An exposed β-strand poses a chemical problem in two parts. Its backbone offers hydrogen bonds to any strand that lines up beside it, but a binder must also suit the surrounding side chains, some oily and some charged. The target here, a SAVED domain-containing protein from Actinomadura, presented such a strand, flanked by helices and loops.

The target sequence: MSRAALAVDLQGREETFTGPVRAACRAAGIGSLLHIRRAADGRLPENTATFTAAVDQICRAWLDARLPEPARTGHHALFLSGPTAIALALGARLANVQPDRWTIYNYDGASSTYEPFPRSRQL

The starting minibinder, 81 residues long: MKKQTKELKKFRIIIEGNKVYVVKKGEFISIYFELPLKAFQSTKGNALEEIYEEISEFFPGITLEDIKEIFEVVKEYVKSQ

Predicted structure:
């Protein structure tokens, strides 16, 4: 099939997050999307144990997925709305396990869109 | 159509608008799988198997019986509208 993405919303943004993510996925030819939200309403407790556990659970969900062969071996996209500490820890884990296979998408508030980093040149 | 939430033993079903969300709850994070409501109203002979294949990509422990249970929830929701 096509590429796969990991989309993590830990800030309760729901469609404000998911809508732009789906649009970016369509634009990039991404057909497999692992969509993760926080399990409970409210912020995750801000401590090392909780953040470590959340990152472990996200990584396990991603690595245990039974992606179709083209998506499993292809280039992946990461969308994240959450604490900076989780973003750094998760990014480090994914880059270590799957080096050179990840593009991080940044939210552009002016256009309300997710853009790949590095950003495509605009004319 | 009105939002409806149904708690099942393995997962939560959320029906809102023209979408069905199948949610596998975890301790700190949950996995959401979104399907169009119309996928559950298909009369194709293989509709159940197609939904099973899509969901099982990220929900490896889900079974055909779980999918049948979701179909019944959606059916009752549609009747109640």
């Amino acid at each position: 099939m096509s590429r796969a993405a990991l989309a993590v919303d830990l800030q309760g943004r729901e469609e404000t997050f998911t809508g732009p993510v789906r649009a970016a996925c369509r634009a990039a030819g991404i057909g497999s999307l692992l969509h993760i939200r926080r399990a409970a309403d409210g912020r995750l407790p801000e401590n090392t144990a909780t953040f470590t556990a959340a990152v472990d659970q996200i990584c396990r969900a991603w690595l245990d997925a039974r992606l179709p062969e083209p998506a499993r071996t292809g280039h992946h996209a990461l969308f994240l709305s959450g604490p900076t500490a989780i973003a750094l820890a998760l990014g480090a884990r994914l880059a270590n396990v799957q080096p050179d296979r990840w593009t991080i998408y940044n939210y552009d508030g002016a256009s309300s869109t997710y853009e790949p980093f590095p950003r495509s040149r605009q004319l | 159509m009105k939002k409806q939430t149904k708690e099942l033993k393995k997962f939560r079903i959320i029906i809102e608008g023209n979408k069905v969300y199948v949610v596998k709850k975890g301790e700190f994070i949950s996995i959401y799988f979104e399907l169009p409501l119309k996928a559950f109203q298909s009369t194709k002979g293989n509709a159940l198997e197609e939904i099973y294949e899509e969901i099982s990509e990220f929900f490896p422990g889900i079974t055909l019986e779980d999918i049948k249970e979701i179909f019944e929830v959606v059916k009752e929701y549609v009747k109640s509208q």

Nothing was measured in a lab: the structures were predicted, and each effect was judged by the score a model gave the interface.

In the starting complex, the binder's fourth strand and the loop before it paired with the backbone of target His35, Arg37 and Ala39. The binder's second helix lay against target Ser32 to Leu34 and the loop around target Leu67. A script chose the mutations and applied them to the incumbent, the best design so far. They were carried forward only when the new design was superior.

The first design carried F58E, in the second helix, and scored about level with the start. Binder Phe58 had rested against target Ser32, Leu33, Leu34, Ala65 and Leu67. Glutamate found no steady partner on this mostly hydrophobic patch, and binder Glu57 lost its backbone hydrogen bond to target Arg66. The contacts did not explain why these losses cost so little.

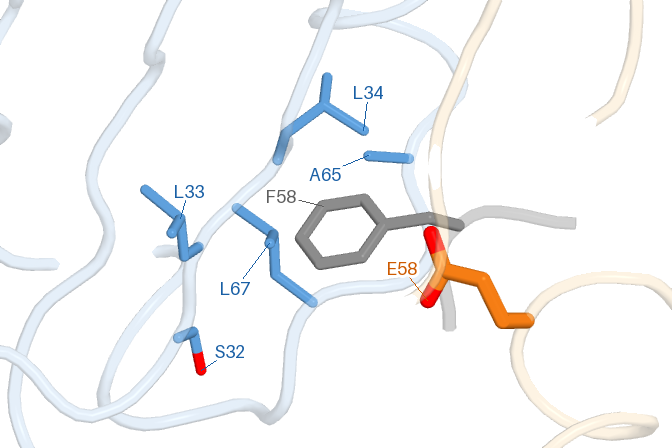
F58E beside target Ser32, Leu33, Leu34, Ala65 and Leu67, with the old side chain in gray, the new one in orange and target residues in blue. Dashes in these pictures mark polar contacts in a single prediction; the description keeps to bonds found in a majority of the models.

S30N and F33V, both in the fourth strand, gave a design that was superior by the score and became the incumbent. Binder Asn30 kept serine's backbone bond to target Arg37 and added contact with target Ala39. Binder position 33 had no steady target contact before or after. The added packing may have helped, but neither mutation was tested alone.

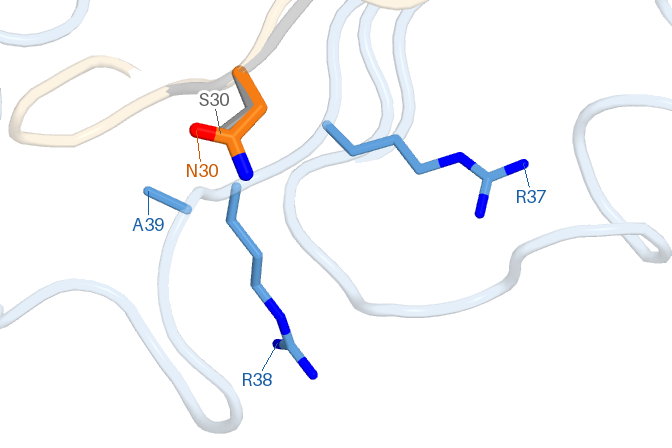
S30N with target Arg37, Arg38 and Ala39.

With E27G, in the loop before that strand, the design was inferior by the score. Glutamate and glycine alike only grazed target Ala39 and Gln57, so no lost contact accounted for the drop. Glycine allows a backbone more freedom, and it may have loosened the loop.

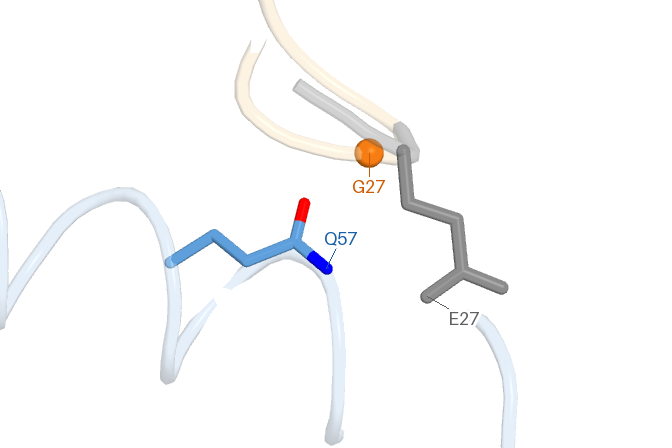
E27G near target Gln57.

Next came Y32E in the fourth strand and E57Y in the second helix, a pair that scored as inferior to the incumbent. Binder Glu32 formed a salt bridge with target Arg37 but gave up tyrosine's packing against target His35. Binder Tyr57 lost the hydrogen bond to target Ser32 and the contact with target Leu67, and binder Phe28 also lost part of its hold. Either mutation could have been responsible.

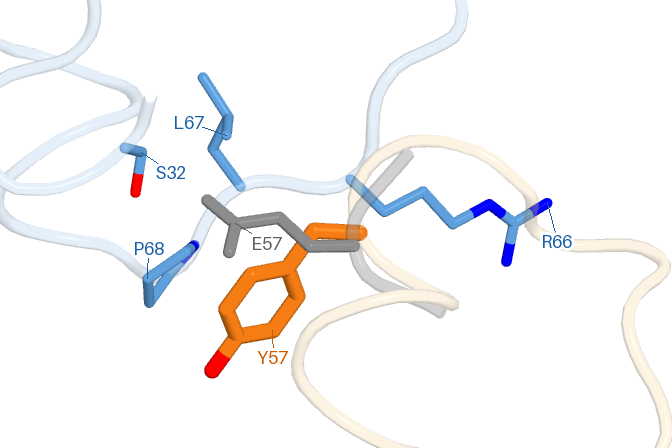
E57Y with target Ser32, Arg66, Leu67 and Pro68.

Combining Y32E with the loop mutation F28Y made a design far inferior by the score. Binder Tyr28 kept phenylalanine's contacts with target Leu44, Thr50, Ala53, Ala54 and Gln57, while binder Glu32 bonded to both target His35 and Arg37. Only a hydrogen bond from binder Tyr21 to target Glu15 disappeared. One possible reading was that the new polar groups paid more for leaving water than they recovered at the interface.

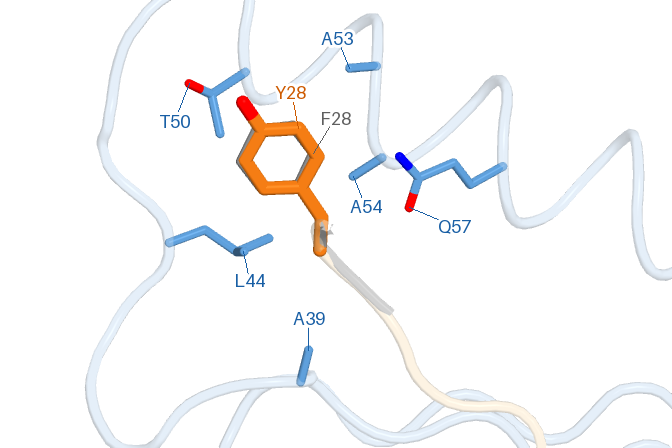
F28Y among target Ala39, Leu44, Thr50, Ala53, Ala54 and Gln57.

A design with Y21F in the third strand, I29V in the fourth and E57I in the second helix roughly tied with the incumbent. Binder Phe21 could not hydrogen-bond to target Glu15. Binder Val29 still touched target Ile36, Gln57 and Ile58, and it gained a backbone hydrogen bond to that glutamine. Binder Ile57 lost the bond to target Ser32 but held on to target Arg66, Leu67 and Pro68. The changes were either individually mild or offset one another.

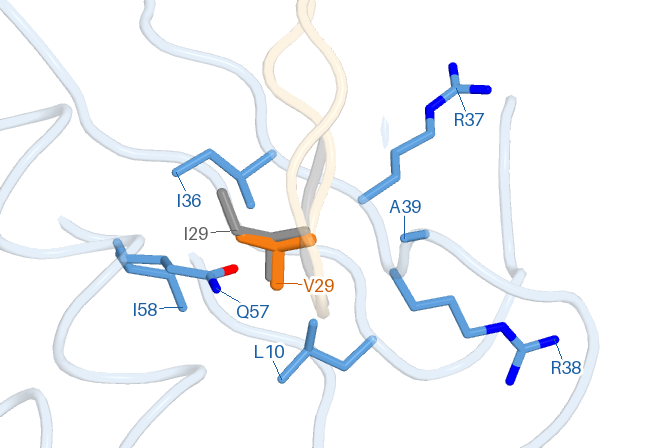
I29V with target Ile36, Gln57, Ile58 and nearby residues.

Y21F alone also left the score essentially unchanged. Removing the hydroxyl again removed the bond to target Glu15, and the remaining ring just brushed target Arg37. That hydrogen bond therefore looked dispensable, which made its loss a poor explanation for drops in other designs.

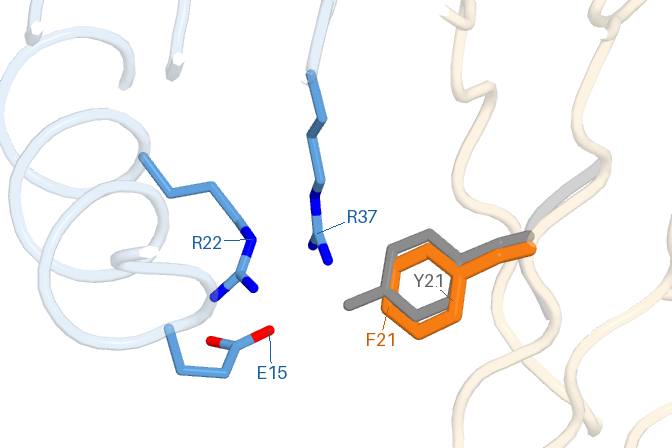
Y21F near target Glu15, Arg22 and Arg37.

The score rated G26Y, F28H and N30Q, spanning the loop and the fourth strand, as inferior to the incumbent. Binder Tyr26 hardly reached the target, and binder His28 lost phenylalanine's contact with target Leu44. Binder Gln30 spread across target Arg37, Arg38 and Ala39, hydrogen-bonding to the backbone of Arg38. Its extra contacts did not add up to a better design.

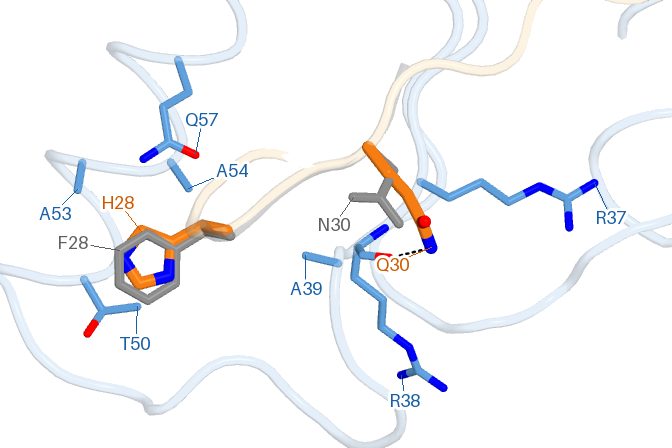
F28H and N30Q with target Arg37, Arg38, Ala39, Thr50, Ala53, Ala54 and Gln57.

Tested by itself, F28H scored on a par with the incumbent. Histidine again missed target Leu44, but it preserved the backbone bonds to target Ala39 and Gln57 and the packing along the target helix. This suggested that the previous drop involved G26Y, N30Q or the combination.

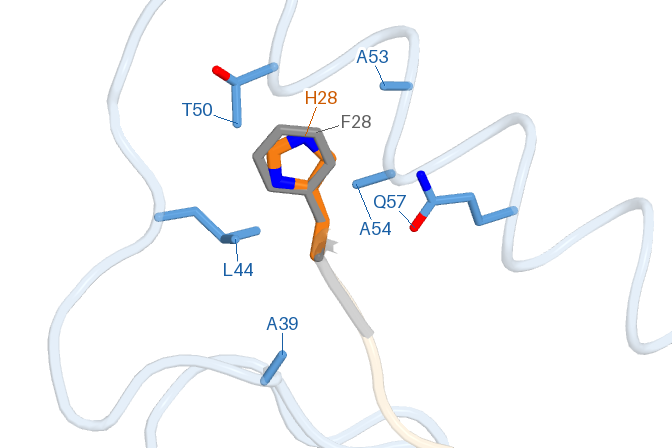
F28H among target Ala39, Leu44, Thr50, Ala53, Ala54 and Gln57.

Y32A, in the fourth strand, proved inferior by the score. Alanine maintained the backbone pairing with target His35 but could not lie across the side chains of target His35 and Arg37 as tyrosine had. Binder Phe28 and Glu57 lost some packing too. Backbone pairing apparently supplied only part of this position's value.

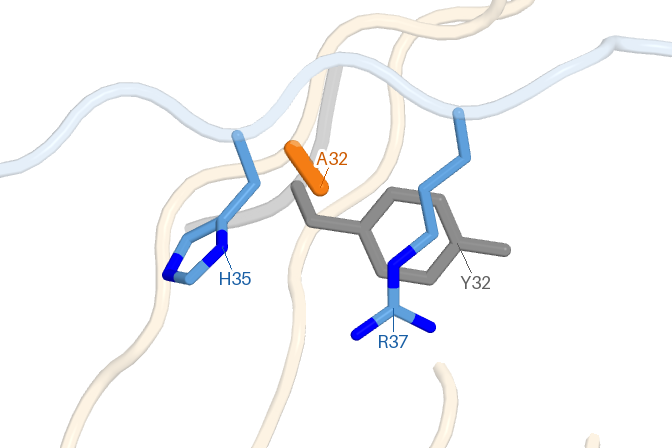
Y32A opposite target His35 and Arg37.

Y32I, together with E57Q in the second helix, made no clear difference to the score. Binder Ile32 covered both target His35 and Arg37, suggesting that a sizeable nonpolar side chain could stand in for the ring. Binder Gln57 retained the hydrogen bonds to target Ser32 and Arg66 without a negative charge, though it lost touch with target Leu67.

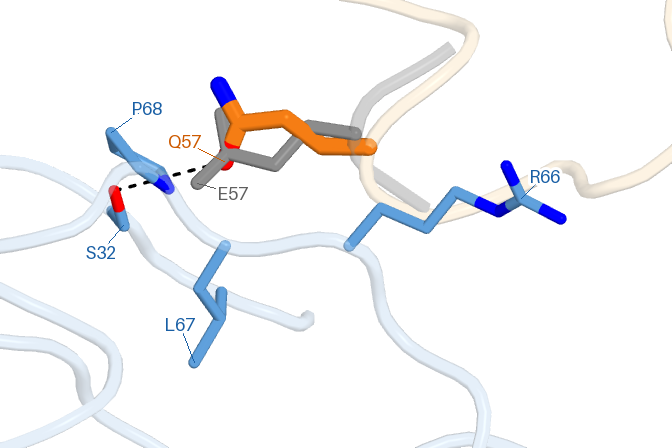
E57Q with target Ser32, Arg66, Leu67 and Pro68.

The fourth-strand mutations I29W and E34D produced a design that was far inferior by the score. Binder Ile29 had nestled against target Ile36, Gln57 and Ile58, and binder Glu34 had formed a salt bridge with target Arg22. The new design could not be placed reliably, so its contacts were unknown. Tryptophan may have been too bulky, or aspartate too short to reach the arginine.

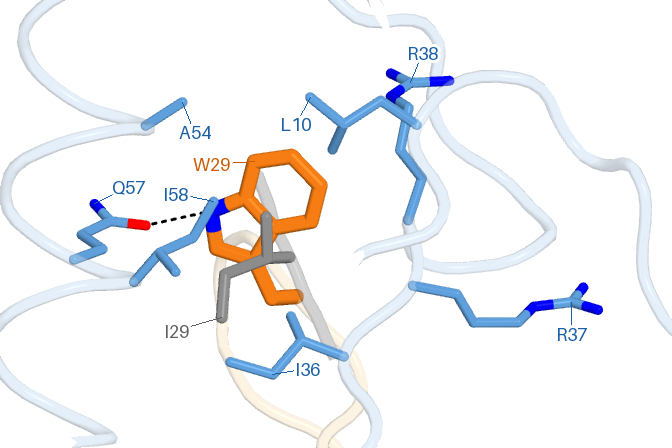
I29W with target Ile36, Gln57, Ile58 and surrounding residues.

F58I, in the second helix, was likewise far inferior to the incumbent. Of phenylalanine's partners, isoleucine kept only target Leu34, and neighboring binder Glu57 lost its contacts with target Ser32 and Leu67. A branched side chain may have sat awkwardly where the flat ring had fitted. Lost packing could not be the whole reason, since glutamate had been tolerated here in the starting design.

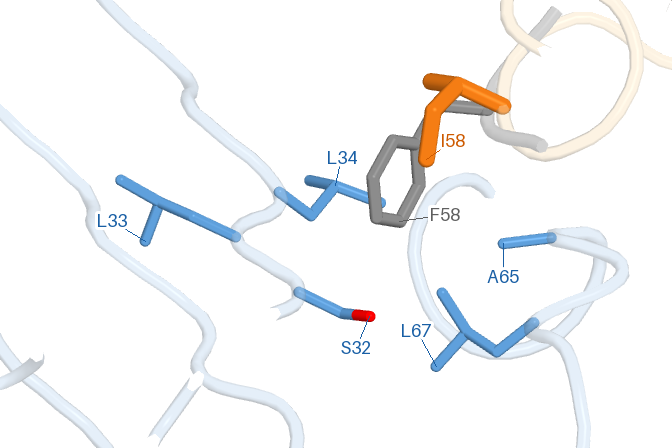
F58I beside target Ser32, Leu33, Leu34, Ala65 and Leu67.

By the score, I29M in the fourth strand was inferior. Methionine kept isoleucine's partners and also reached target Leu10, Arg37, Arg38 and Ala54, so contact was not lacking. The position may have preferred compact β-branched residues, which favor strand geometry and have less flexibility to lose on binding.

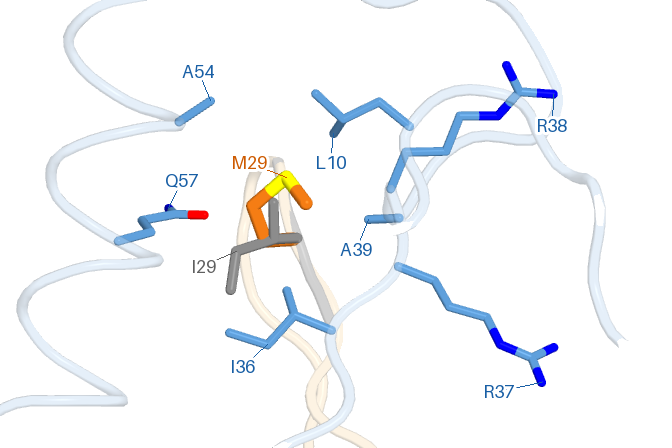
I29M among target Leu10, Ile36, Arg37, Arg38, Ala39, Ala54 and Gln57.

Another design joined E27D in the loop to I29V and E34A in the fourth strand, and it came out far inferior by the score. Binder Asp27 remained at the fringe of the interface, and binder Val29 retained isoleucine's packing. Binder Ala34 lost the salt bridge to target Arg22. That loss was the most visible suspect, although E27G had shown that binder position 27 could matter with little contact.

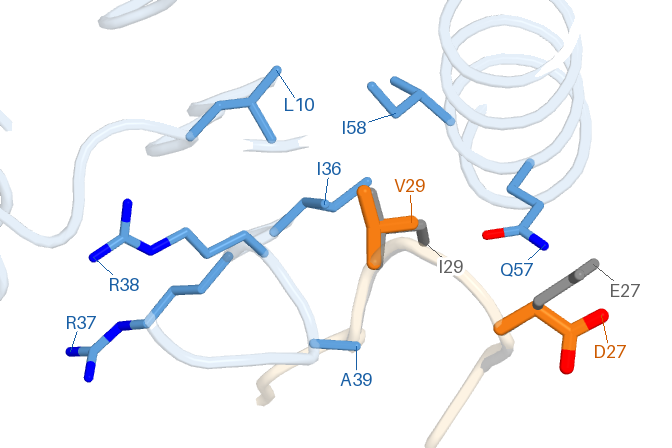
I29V and E27D with target Ile36, Ala39, Gln57, Ile58 and their neighbors.

With F58L in the second helix, the score was far inferior to the incumbent's. Leucine only skimmed target Leu34, Ala65 and Leu67, and binder Glu57 again let go of target Ser32 and Leu67. As with isoleucine, being hydrophobic did not make it a substitute for phenylalanine. Why both fared worse than glutamate remained unexplained.

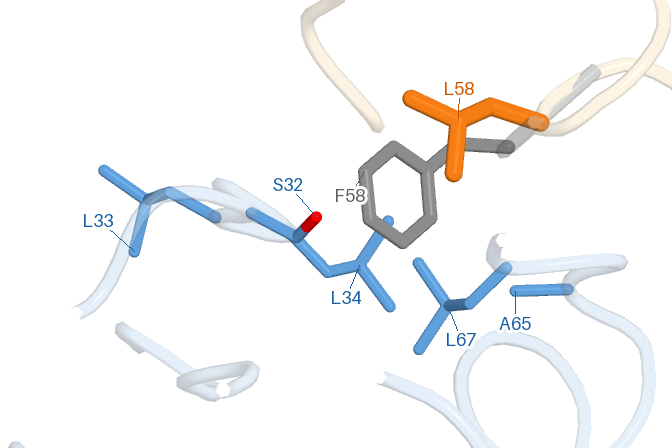
F58L beside target Ser32, Leu33, Leu34, Ala65 and Leu67.

K19Y in the third strand, F28V in the loop and I29V in the fourth strand were together superior by the score, and all three entered the incumbent. Binder Lys19 had placed a positive charge near target Arg22, whereas tyrosine lay against that arginine without the repulsion. Binder Val28 gave up target Leu44, Thr50 and Ala53 but kept its backbone bonds, and binder Val29 stayed against target Ile36 and Gln57.

Elsewhere, binder Ile31 gained packing with target Leu34 and Ile36, and binder Phe58 reached target Trp62. Charge relief and closer seating of the strand were both plausible causes, but no single mutation could be credited.

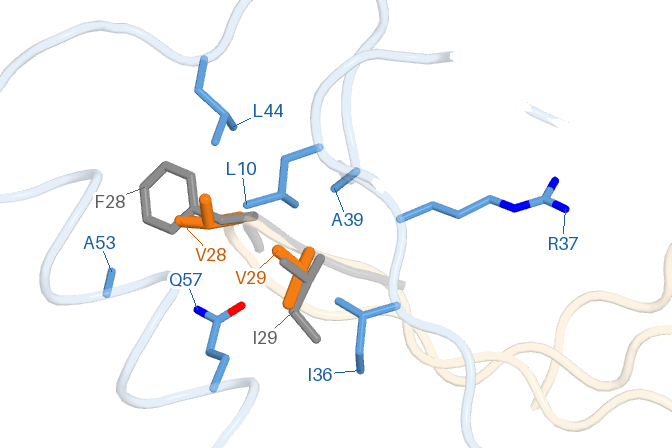
F28V and I29V with target Leu10, Ile36, Arg37, Ala39, Leu44, Ala53 and Gln57.

E54K, in the second helix, scored as superior to this new incumbent and was kept. Glutamate had scarcely met target Gly31, while lysine hydrogen-bonded to its backbone. Lysine can donate a hydrogen bond to a carbonyl oxygen, which a carboxylate cannot, and that probably contributed. Binder Glu34 lost packing against target Arg22 but still formed its salt bridge.

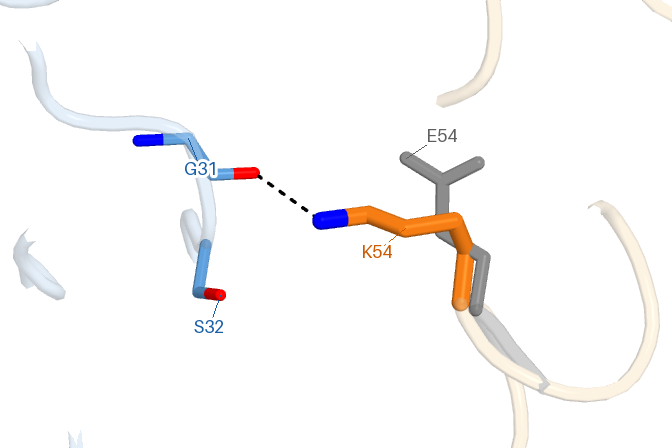
E54K near target Gly31 and Ser32.

That design was the best overall. Carrying K19Y, F28V, I29V, S30N, F33V and E54K, it was far superior to the start by the score, and its interface was predicted with confidence.

The final sequence: MKKQTKELKKFRIIIEGNYVYVVKKGEVVNIYVELPLKAFQSTKGNALEEIYEKISEFFPGITLEDIKEIFEVVKEYVKSQ

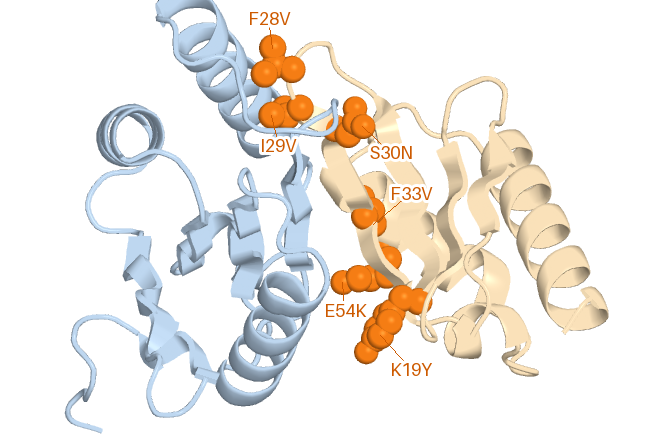
The final complex, with the target in pale blue, the binder in pale orange and side chains that differ from the start as orange spheres.

For this target, the predictions favored backbone pairing from binder positions 28, 30 and 32 to target Ala39, Arg37 and His35. Along that stretch of the binder, they favored valine or isoleucine at 29 and a side chain at 32 that covered the target's histidine and arginine, such as tyrosine or isoleucine. Position 28 did not need a ring, and the best design added packing through its Asn30 and Ile31.

On one flank, the favored arrangement met target Arg22 with binder Tyr19 and Glu34. On the other, it set binder Phe58 on the hydrophobic patch around target Leu34 and offered binder Lys54 to the backbone of target Gly31. Binder position 57 bonded to target Arg66 through its backbone with every side chain tried.

The predictions argued against binder glycine at 27, methionine at 29, alanine at 32, and leucine or isoleucine at 58. Less certainly, because these came only in combinations, they also disfavored tryptophan at 29, glutamate at 32 and shortening the glutamate at 34.